Designing a minibinder against a Bacteroidales deaminase-reductase domain

How can a small helical protein grip a surface where aromatic rings, which favor burial, lie among acidic side chains and backbone groups that need water or hydrogen-bond partners? This site belongs to a bacterial bifunctional deaminase-reductase C-terminal domain-containing protein from Bacteroidales, and the binder has 66 residues.

The target sequence: MAKIQLLAILSMDGCLADMKTEGRWWLRPDCHGISDIYNKATFELSPDYSMTTLIAEHEKQDDNTVYLIEATHQNADFINALLNMRIVDEIIIYTVPFIAGTGFFLFQKKLPISYWKLTEQKSMPGALRHIYRKVDVEDN

The starting binder: SSLDKFSKEQLEIMMPKMMALVKFTGGDRNTVAYRHMKESMHRRYGLSKEDFLELFLIAKEILKKQ

The two are predicted to dock like this:
């Protein structure tokens, strides 16, 4: 089954740290593992992908395919739609050391409650990385 | 060949993605997936449009022989 990965770089209070396409100046590819995440991804998702196509791809038997999407201000609604459909398999969160206060919260208040298993907790220069895997308990 | 301009490490990253793209699109270049991966590989690896097409065609040929 193909995996849908969400990558998010968030403030201490859960707001998008940087929406700019010119970089994630809080993080460096050479010491935060961002390049490795992108290198391992098969496809990068965008809002151009139809939800029907993504559901079909998620149900395929190809275990090697990884769809990666990095959270931005422009795609936050699409990401919240993916979360509402419960097809995001893994969330990679980099927490960077500031409090946004008036920032943009990635996870919208309308999201249903969902539970995740912490599979990685890693200290990095000026950041924490947590990886969460979806808990499959919805059949009960 | 154009492959000589890429390191072994670069090809080990890019070719599995190209193989997956050919399988996903059925070789059709008029797809969202093709355009998006072309733009992504340009952004991440500096891959030109011409080199992207060449790698796609190489991946197609490899898969045709399987």
């Amino acid at each position: 089954m193909a995996k849908i990965q969400l990558l998010a770089i968030l403030s201490m209070d859960g707001c998008l740290a940087d929406m700019k396409t010119e970089g994630r100046w809080w993080l460096r590819p050479d010491c935060h593992g961002i390049s490795d995440i992108y290198n391992k991804a098969t496809f990068e998702l965008s809002p151009d992908y139809s939800m029907t196509t993504l559901i079909a791809e998620h149900e395929k038997q190809d275990d090697n395919t990884v769809y990666l999407i990095e959270a931005t201000h422009q795609n936050a609604d699409f990401i919240n739609a993916l979360l509402n459909m419960r097809i995001v398999d893994e969330i990679i969160i980099y927490t960077v050391p500031f409090i946004a206060g008036t920032g943009f919260f990635l996870f919208q208040k309308k999201l249903p409650i969902s539970y995740w298993k912490l599979t990685e907790q890693k200290s990095m220069p000026g950041a924490l990385r947590h990886i969460y895997r979806k808990v499959d308990v919805e059949d009960n | 060949s154009s492959l000589d301009k890429f390191s072994k490490e670069q090809l080990e990253i890019m070719m599995p993605k190209m193989m997956a793209l050919v399988k996903f699109t059925g070789g059709d270049r008029n797809t969202v997936a093709y355009r998006h991966m072309k733009e992504s590989m340009h952004r991440r690896y500096g891959l030109s449009k011409e080199d992207f097409l060449e790698l796609f065609l190489i991946a197609k040929e490899i898969l045709k022989k399987q």

All structures and outcomes here come from computed models of the interface, not from measurement. Each step mutates the baseline, the best design so far. Residues belong to the binder unless marked as the target's.

1. Lys17, in the first helix, hydrogen-bonds to the backbone of target Tyr38, Asn39 and Ala41, and Ser40, in the second, to target Glu44. Do Lys17 to Gln and Ser40 to Asn leave binding better or worse? Far worse, by prediction. No reliable bound arrangement emerges. Glutamine may be a poor substitute for lysine's long, charged reach, though either mutation could contribute.

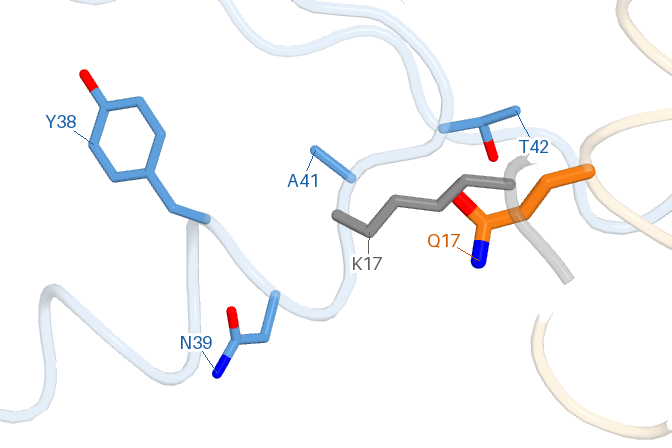
Lys17 to Gln, with the old side chain gray, the new one orange, and target Tyr38, Asn39, Ala41 and Thr42 blue. Dashes in these pictures mark polar contacts in a single prediction; the description keeps to bonds found in a majority of the models.

2. Ala20 and Leu21 rest on target Phe43, Ala33 grazes target Tyr49, and Arg44 lies against target Tyr38 while salt-bridging target Glu44. Should Ala20 to Ser, Leu21 to Tyr, Ala33 to Lys and Arg44 to Leu increase affinity? No, a decrease is expected. Tyr21 keeps its contact, and Lys33 gains aromatic packing and a salt bridge to target Glu57. Looser packing by Ser20 and the lost bridge at Leu44 may outweigh these gains.

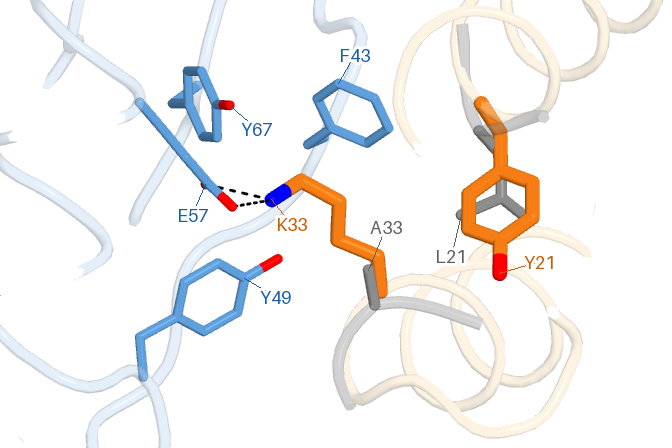
Ala33 to Lys and Leu21 to Tyr, with target Phe43, Tyr49, Glu57 and Tyr67.

3. How would Ala20 to Leu, against target Phe43, and Arg44 to Met, against target Tyr38 and Glu44, change the interaction? They are predicted to weaken it greatly. The binder cannot be placed with confidence. Leucine may crowd a space suited to alanine, and methionine cannot pair with a carboxylate.

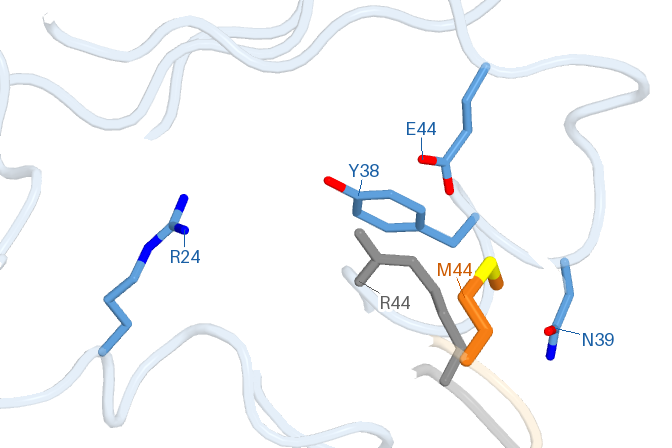
Arg44 to Met, with target Arg24, Tyr38, Asn39 and Glu44.

4. Phe24 contacts target Phe43 and Glu57, His36 brushes target Glu44 and Ser46, Arg44 bridges to target Glu44, and Leu57, in the third helix, has no steady partner. Would Phe24 to Leu, His36 to Asp, Arg44 to Asn and Leu57 to Asn make binding worse or better? Neither, as modelled. Leu24 keeps both contacts, Asp36 hydrogen-bonds to target Ser46, and Asn44 to target Glu44. These bonds may offset losing the salt bridge and Ser40's hydrogen bond.

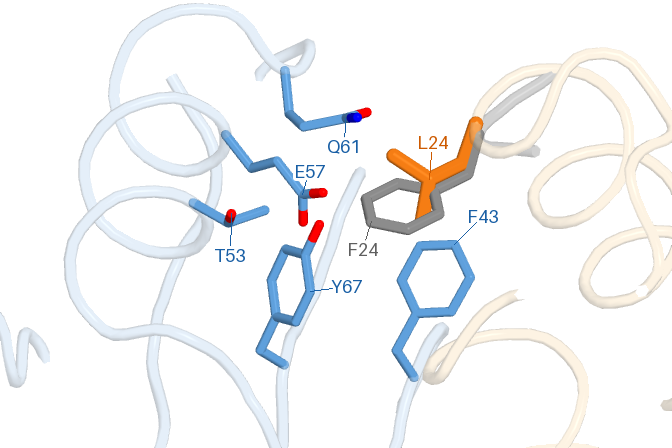
Phe24 to Leu, with target Phe43, Thr53, Glu57 and Tyr67.

5. Would you expect Lys17 to Asn, at the target's backbone, and His36 to Thr, near target Glu44 and Ser46, to destabilise the complex? Yes, it is likely much less stable. Thr36 gains packing and a hydrogen bond to target Ser46, but of lysine's backbone partners Asn17 keeps only target Ala41. Asparagine is probably too short to reach the others.

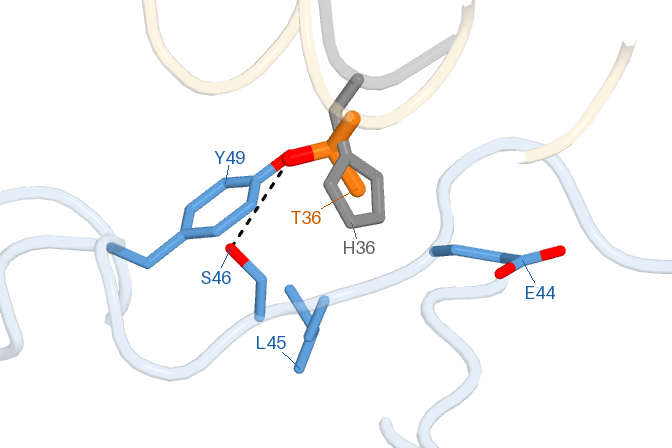
His36 to Thr, with target Glu44, Leu45, Ser46 and Tyr49.

6. Ala33 lightly touches target Tyr49, and Ser40 hydrogen-bonds to target Glu44. Do Ala33 to Pro and Ser40 to Ala leave binding better or worse than the baseline? Neither; predicted binding is about equal. Pro33 settles against target Tyr49 and Ala40 against target Glu44, suggesting that the serine hydroxyl is dispensable.

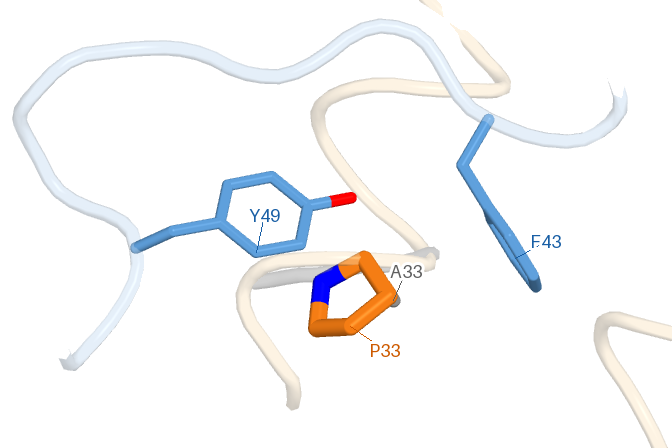
Ala33 to Pro, with target Phe43 and Tyr49.

7. Lys38 makes no lasting target contact, while Ser40 bonds to target Glu44. Are Lys38 to Arg and Ser40 to Thr expected to increase affinity? No, little change is expected. Arg38 remains unengaged, and Thr40 leans on target Glu44. New packing by Phe24 and His36 may balance the loss of Arg35's salt bridge to target Asp48.

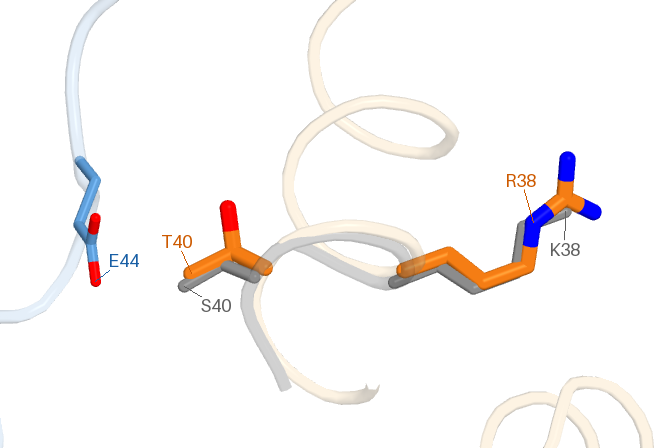
Ser40 to Thr and Lys38 to Arg, with target Glu44.

8. In the first helix, Ile13 lies against target Asn39 and Ala20 against target Phe43. How would Ile13 to Phe and Ala20 to Leu change the interaction? They would likely weaken it sharply. The model finds no convincing fit. Both designs with Leu20 fare this way, which suggests crowding, although neither isolates that mutation.

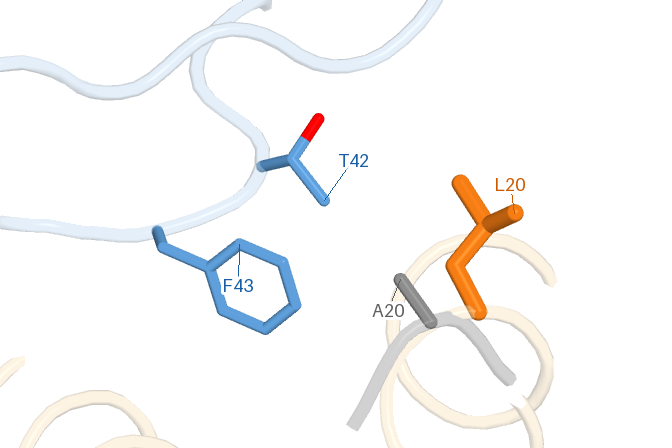
Ala20 to Leu, with target Thr42 and Phe43.

9. Leu21 covers target Phe43, and Arg44 engages target Tyr38 and Glu44. Hypothetically, would Leu21 to Val and Arg44 to Ser make this binder worse or better? Much worse, according to the prediction. Its placement becomes uncertain, perhaps because shortening both side chains withdraws support from two helices at once.

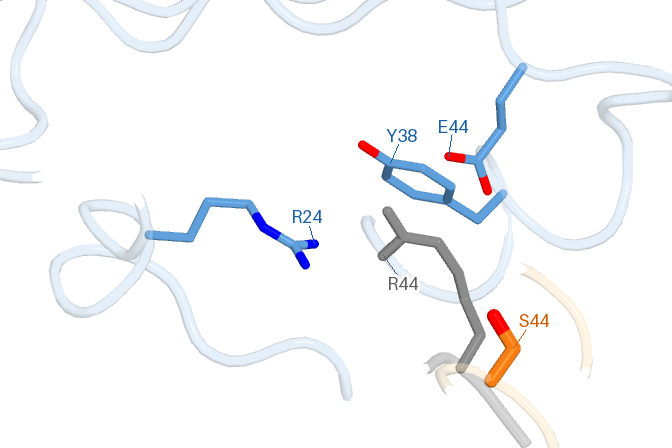
Arg44 to Ser, with target Arg24, Tyr38 and Glu44.

10. Along the second helix, Val32 meets target Asp48 and Tyr49, Ala33 grazes that tyrosine, Met37 contacts target Phe43, and Ser40 bonds to target Glu44. Would Val32 to Arg, Ala33 to Trp, Met37 to Thr and Ser40 to Tyr destabilise the complex? Yes, that is the prediction. Trp33 reaches target Phe43, Thr53 and Tyr67, and Tyr40 bonds to the backbone of target Tyr38. However, Arg32 and Thr37 make only glancing contact, and Arg35 and Arg44 lose their salt bridges, apparently the greater cost.

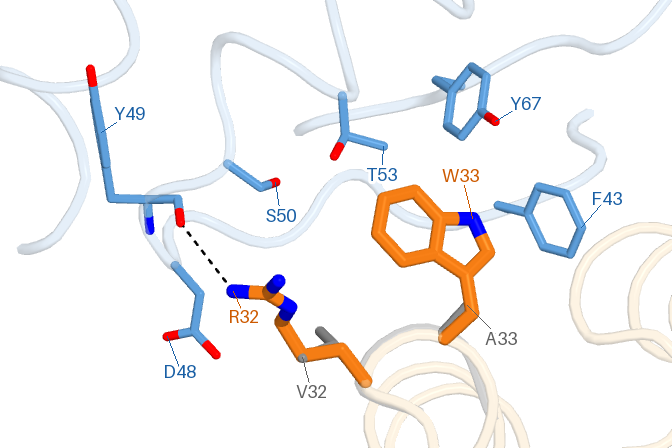
Val32 to Arg and Ala33 to Trp, with target Phe43, Asp48, Tyr49 and Tyr67.

11. Lys17 holds the target's backbone, Arg35 pairs with target Asp48, and Arg43 and Arg44 pair with target Glu44. Do Lys17 to Gln, Arg35 to Met, Arg43 to Ser and Arg44 to Asp leave binding better or worse? Predicted binding is far worse, with no dependable docking. Removing these positive charges and adding a carboxylate probably suits the acidic surface poorly.

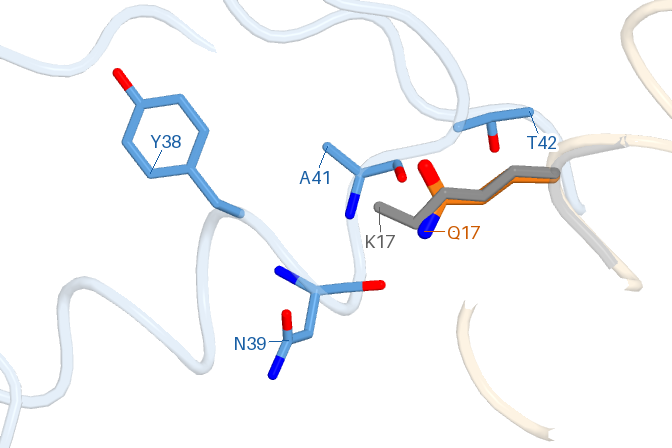
Lys17 to Gln, laid onto the earlier design's pose, with target Tyr38, Asn39, Ala41 and Thr42.

12. Phe24 sits against target Phe43 and Glu57, while His42 has no steady partner. Should Phe24 to Leu and His42 to Gln increase affinity? Yes, an increase is expected, and this design replaces the starting binder as the baseline. Leu24 retains both contacts, Gln42 stays unengaged, Ser40 gains packing against target Glu44, and Val32 leaves target Tyr49. Leucine may fit more comfortably, but step 4 includes it without a net gain, and the contacts do not clearly explain the improvement.

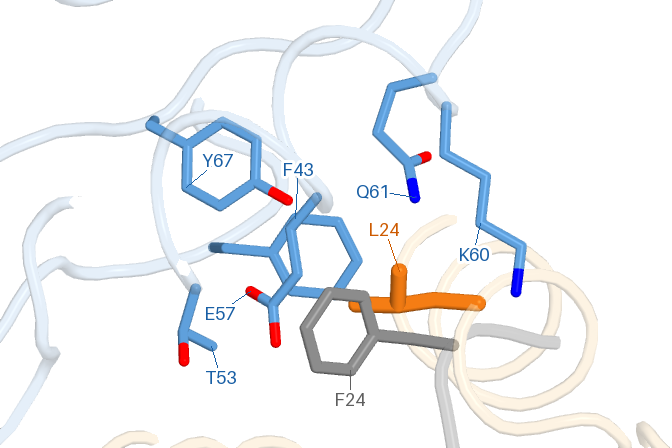
Phe24 to Leu, with target Phe43, Glu57, Lys60 and Tyr67.

13. His36 now rests on target Ser46 and Tyr49, and Tyr45 hydrogen-bonds to target Asn39. How would His36 to Tyr and Tyr45 to Ile change the interaction? They are predicted to weaken it greatly. Tyr36 spreads along target Glu44 through Pro47, but Ile45 has no partner, and target Glu44 loses Ser40's packing and Arg43's bridge. The missing hydrogen bond, the larger ring at 36, or both may be responsible.

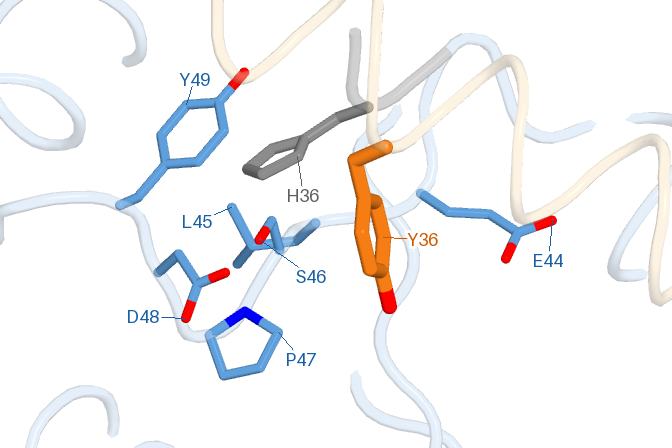
His36 to Tyr, with target Glu44, Leu45, Ser46, Pro47 and Tyr49.

14. Leu24 touches target Phe43 and Glu57, and Arg44 target Tyr38 and Glu44. Would Leu24 to Met and Arg44 to Met make binding worse or better? Worse, as modelled. Met24 trades target Glu57 for Tyr67, while Met44 keeps only target Tyr38. As with leucine in step 2, a nonpolar residue at 44 seems to supply the packing but miss the polar link.

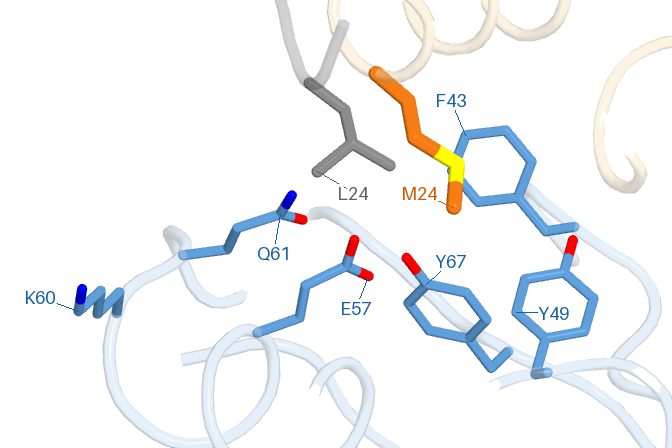
Leu24 to Met, with target Phe43, Glu57 and Tyr67.

15. Lys17 bonds to the target's backbone, and Arg43 pairs with target Glu44. Would you expect Lys17 to Arg and Arg43 to Lys to destabilise the complex? Yes, strong destabilisation is predicted. Arg17 keeps the backbone bonds and adds contact with target Thr42, while Lys43 disengages. These contacts do not explain so large a drop, though arginine's broad tip may fit less well than lysine's.

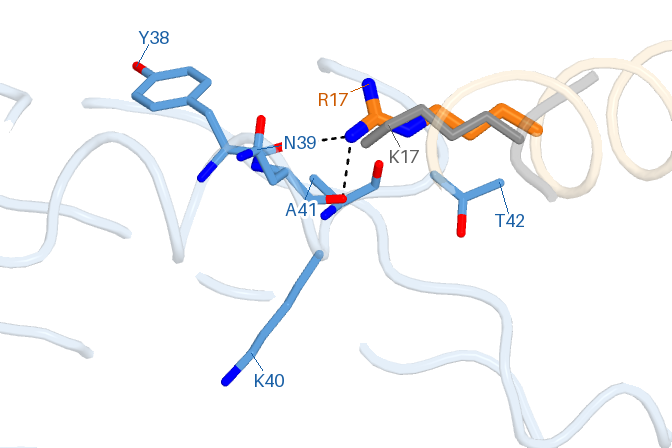
Lys17 to Arg, with target Tyr38, Asn39, Ala41 and Thr42.

16. Do Lys17 to Tyr, at the same stretch of target backbone, and Arg44 to Lys, beside target Tyr38 and Glu44, leave binding better or worse? Far worse in the model, which yields no trustworthy complex. A rigid, neutral ring probably cannot reproduce lysine's bonds, although the mutation at 44 may also matter.

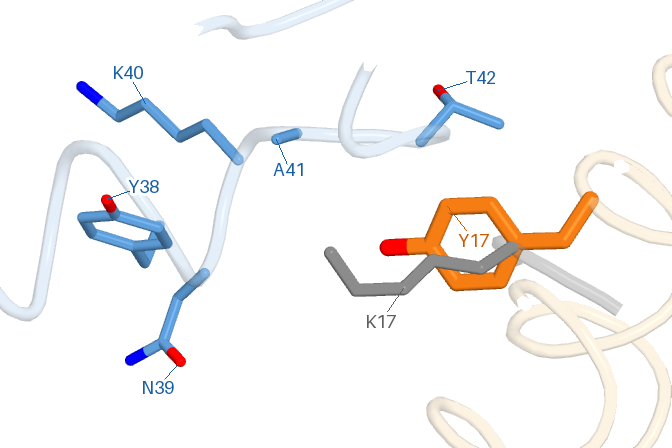
Lys17 to Tyr, with target Tyr38, Asn39, Ala41 and Thr42.

17. His36 lies against target Ser46 and Tyr49, and Arg43 salt-bridges target Glu44. Are His36 to Asn and Arg43 to Val expected to increase affinity? Yes, an increase is expected, and both join the baseline. Asn36 hydrogen-bonds to target Ser46 and the backbone of target Glu44, Val32 regains target Asp48 and Tyr49, and Val43 makes no steady contact. The compact amide plausibly matches this loop, and the bridge from 43 appears dispensable.

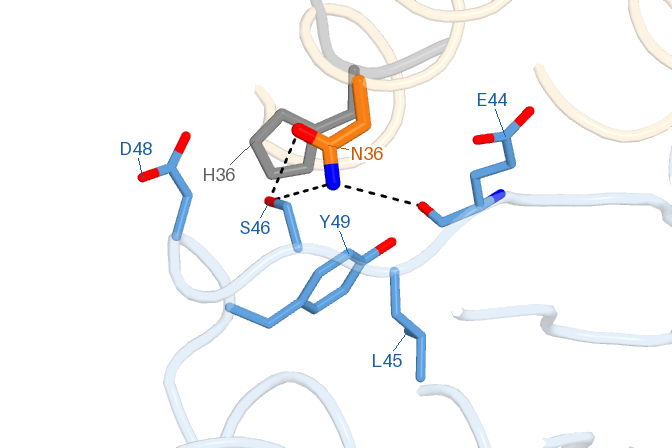
His36 to Asn, with target Glu44, Ser46, Asp48 and Tyr49.

18. Ser40 and Arg44 both engage target Glu44, with Arg44 also on target Tyr38; Pro16 and the loop residue Leu47 lack steady partners. How would Pro16 to Lys, Ser40 to Ala, Arg44 to Asn and Leu47 to Ala change the interaction? They are predicted to strengthen it, and all are carried forward. Ala40 rests on target Glu44, and Asn44 hydrogen-bonds to it while touching target Tyr38. Lys16 and Ala47 stay unengaged, and Lys17 loses its bond to target Asn39. Asparagine seems to fill both of arginine's roles, and removing proline may steady the first helix, but no single mutation can be credited.

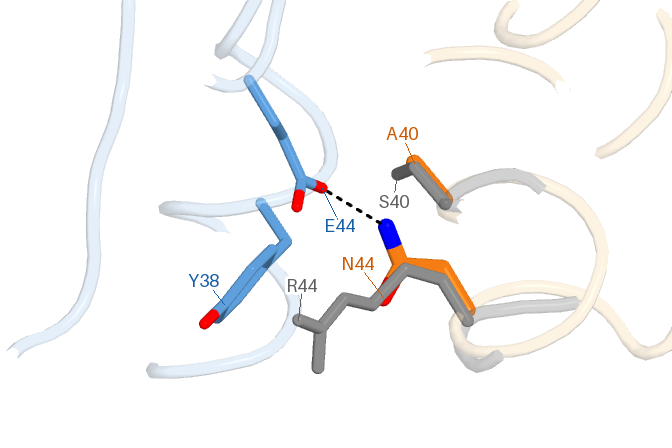
Arg44 to Asn and Ser40 to Ala, with target Tyr38 and Glu44.

19. Lys17 now bonds to the backbone of target Tyr38 and Ala41, and Ala40 touches target Glu44. Hypothetically, would Lys17 to Asn and Ala40 to Glu make binding worse or better? Far worse, by prediction, so the baseline stands. No credible bound structure appears. Asn17 probably falls short again, and Glu40 may repel the target's glutamate.

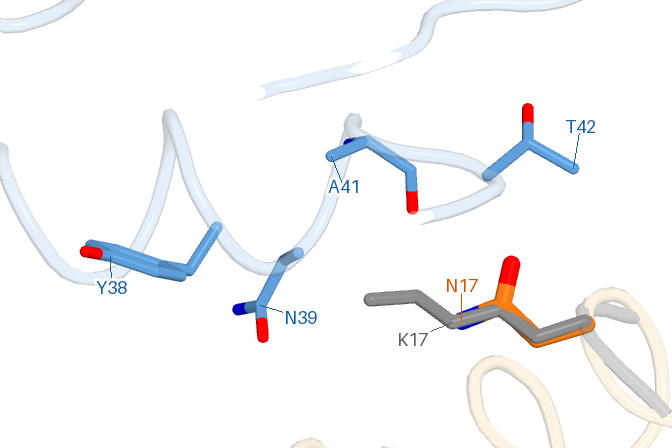
Lys17 to Asn, laid onto the earlier design's pose, with target Tyr38, Asn39, Ala41 and Thr42.

The best design combines the mutations of steps 12, 17 and 18. It has a confidently modelled interface and is predicted to bind far better than the starting binder.

Its sequence: SSLDKFSKEQLEIMMKKMMALVKLTGGDRNTVAYRNMKEAMQVNYGASKEDFLELFLIAKEILKKQ

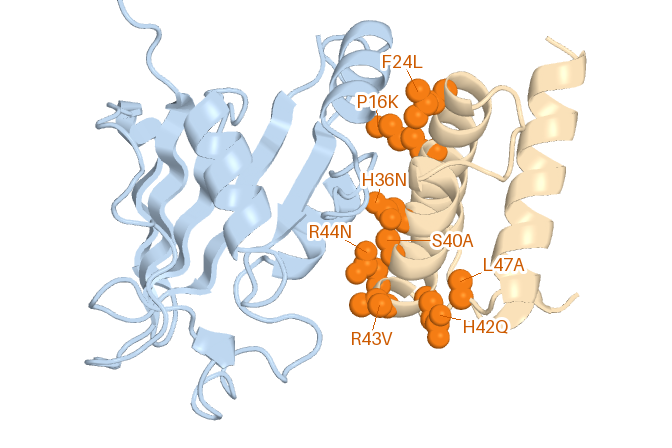
The final complex, with the target pale blue, the binder pale orange, and side chains that differ from the start as orange spheres.

For this target, the predictions favor lysine at 17, reaching the backbone of target Tyr38 and Ala41. Every design that replaces it fares far worse, even with arginine, though each carries other mutations too. Nearby, Ile13 and the hydrogen-bonding Tyr45 hold target Asn39. Nonpolar Leu21, Leu24 and Met37 surround target Phe43, and Val32 covers target Asp48 and Tyr49.

Along the target loop bearing Glu44 and Ser46, the predictions favor compact side chains: hydrogen-bonding asparagines at 36 and 44, with a small residue such as alanine at 40. Salt bridges appear optional when those neutral bonds are present. The results argue against bulk at 20, large or acidic residues at 40, giving up Tyr45, and side chains at 44 that cannot bond to target Glu44, although each warning is inferred from combined mutations.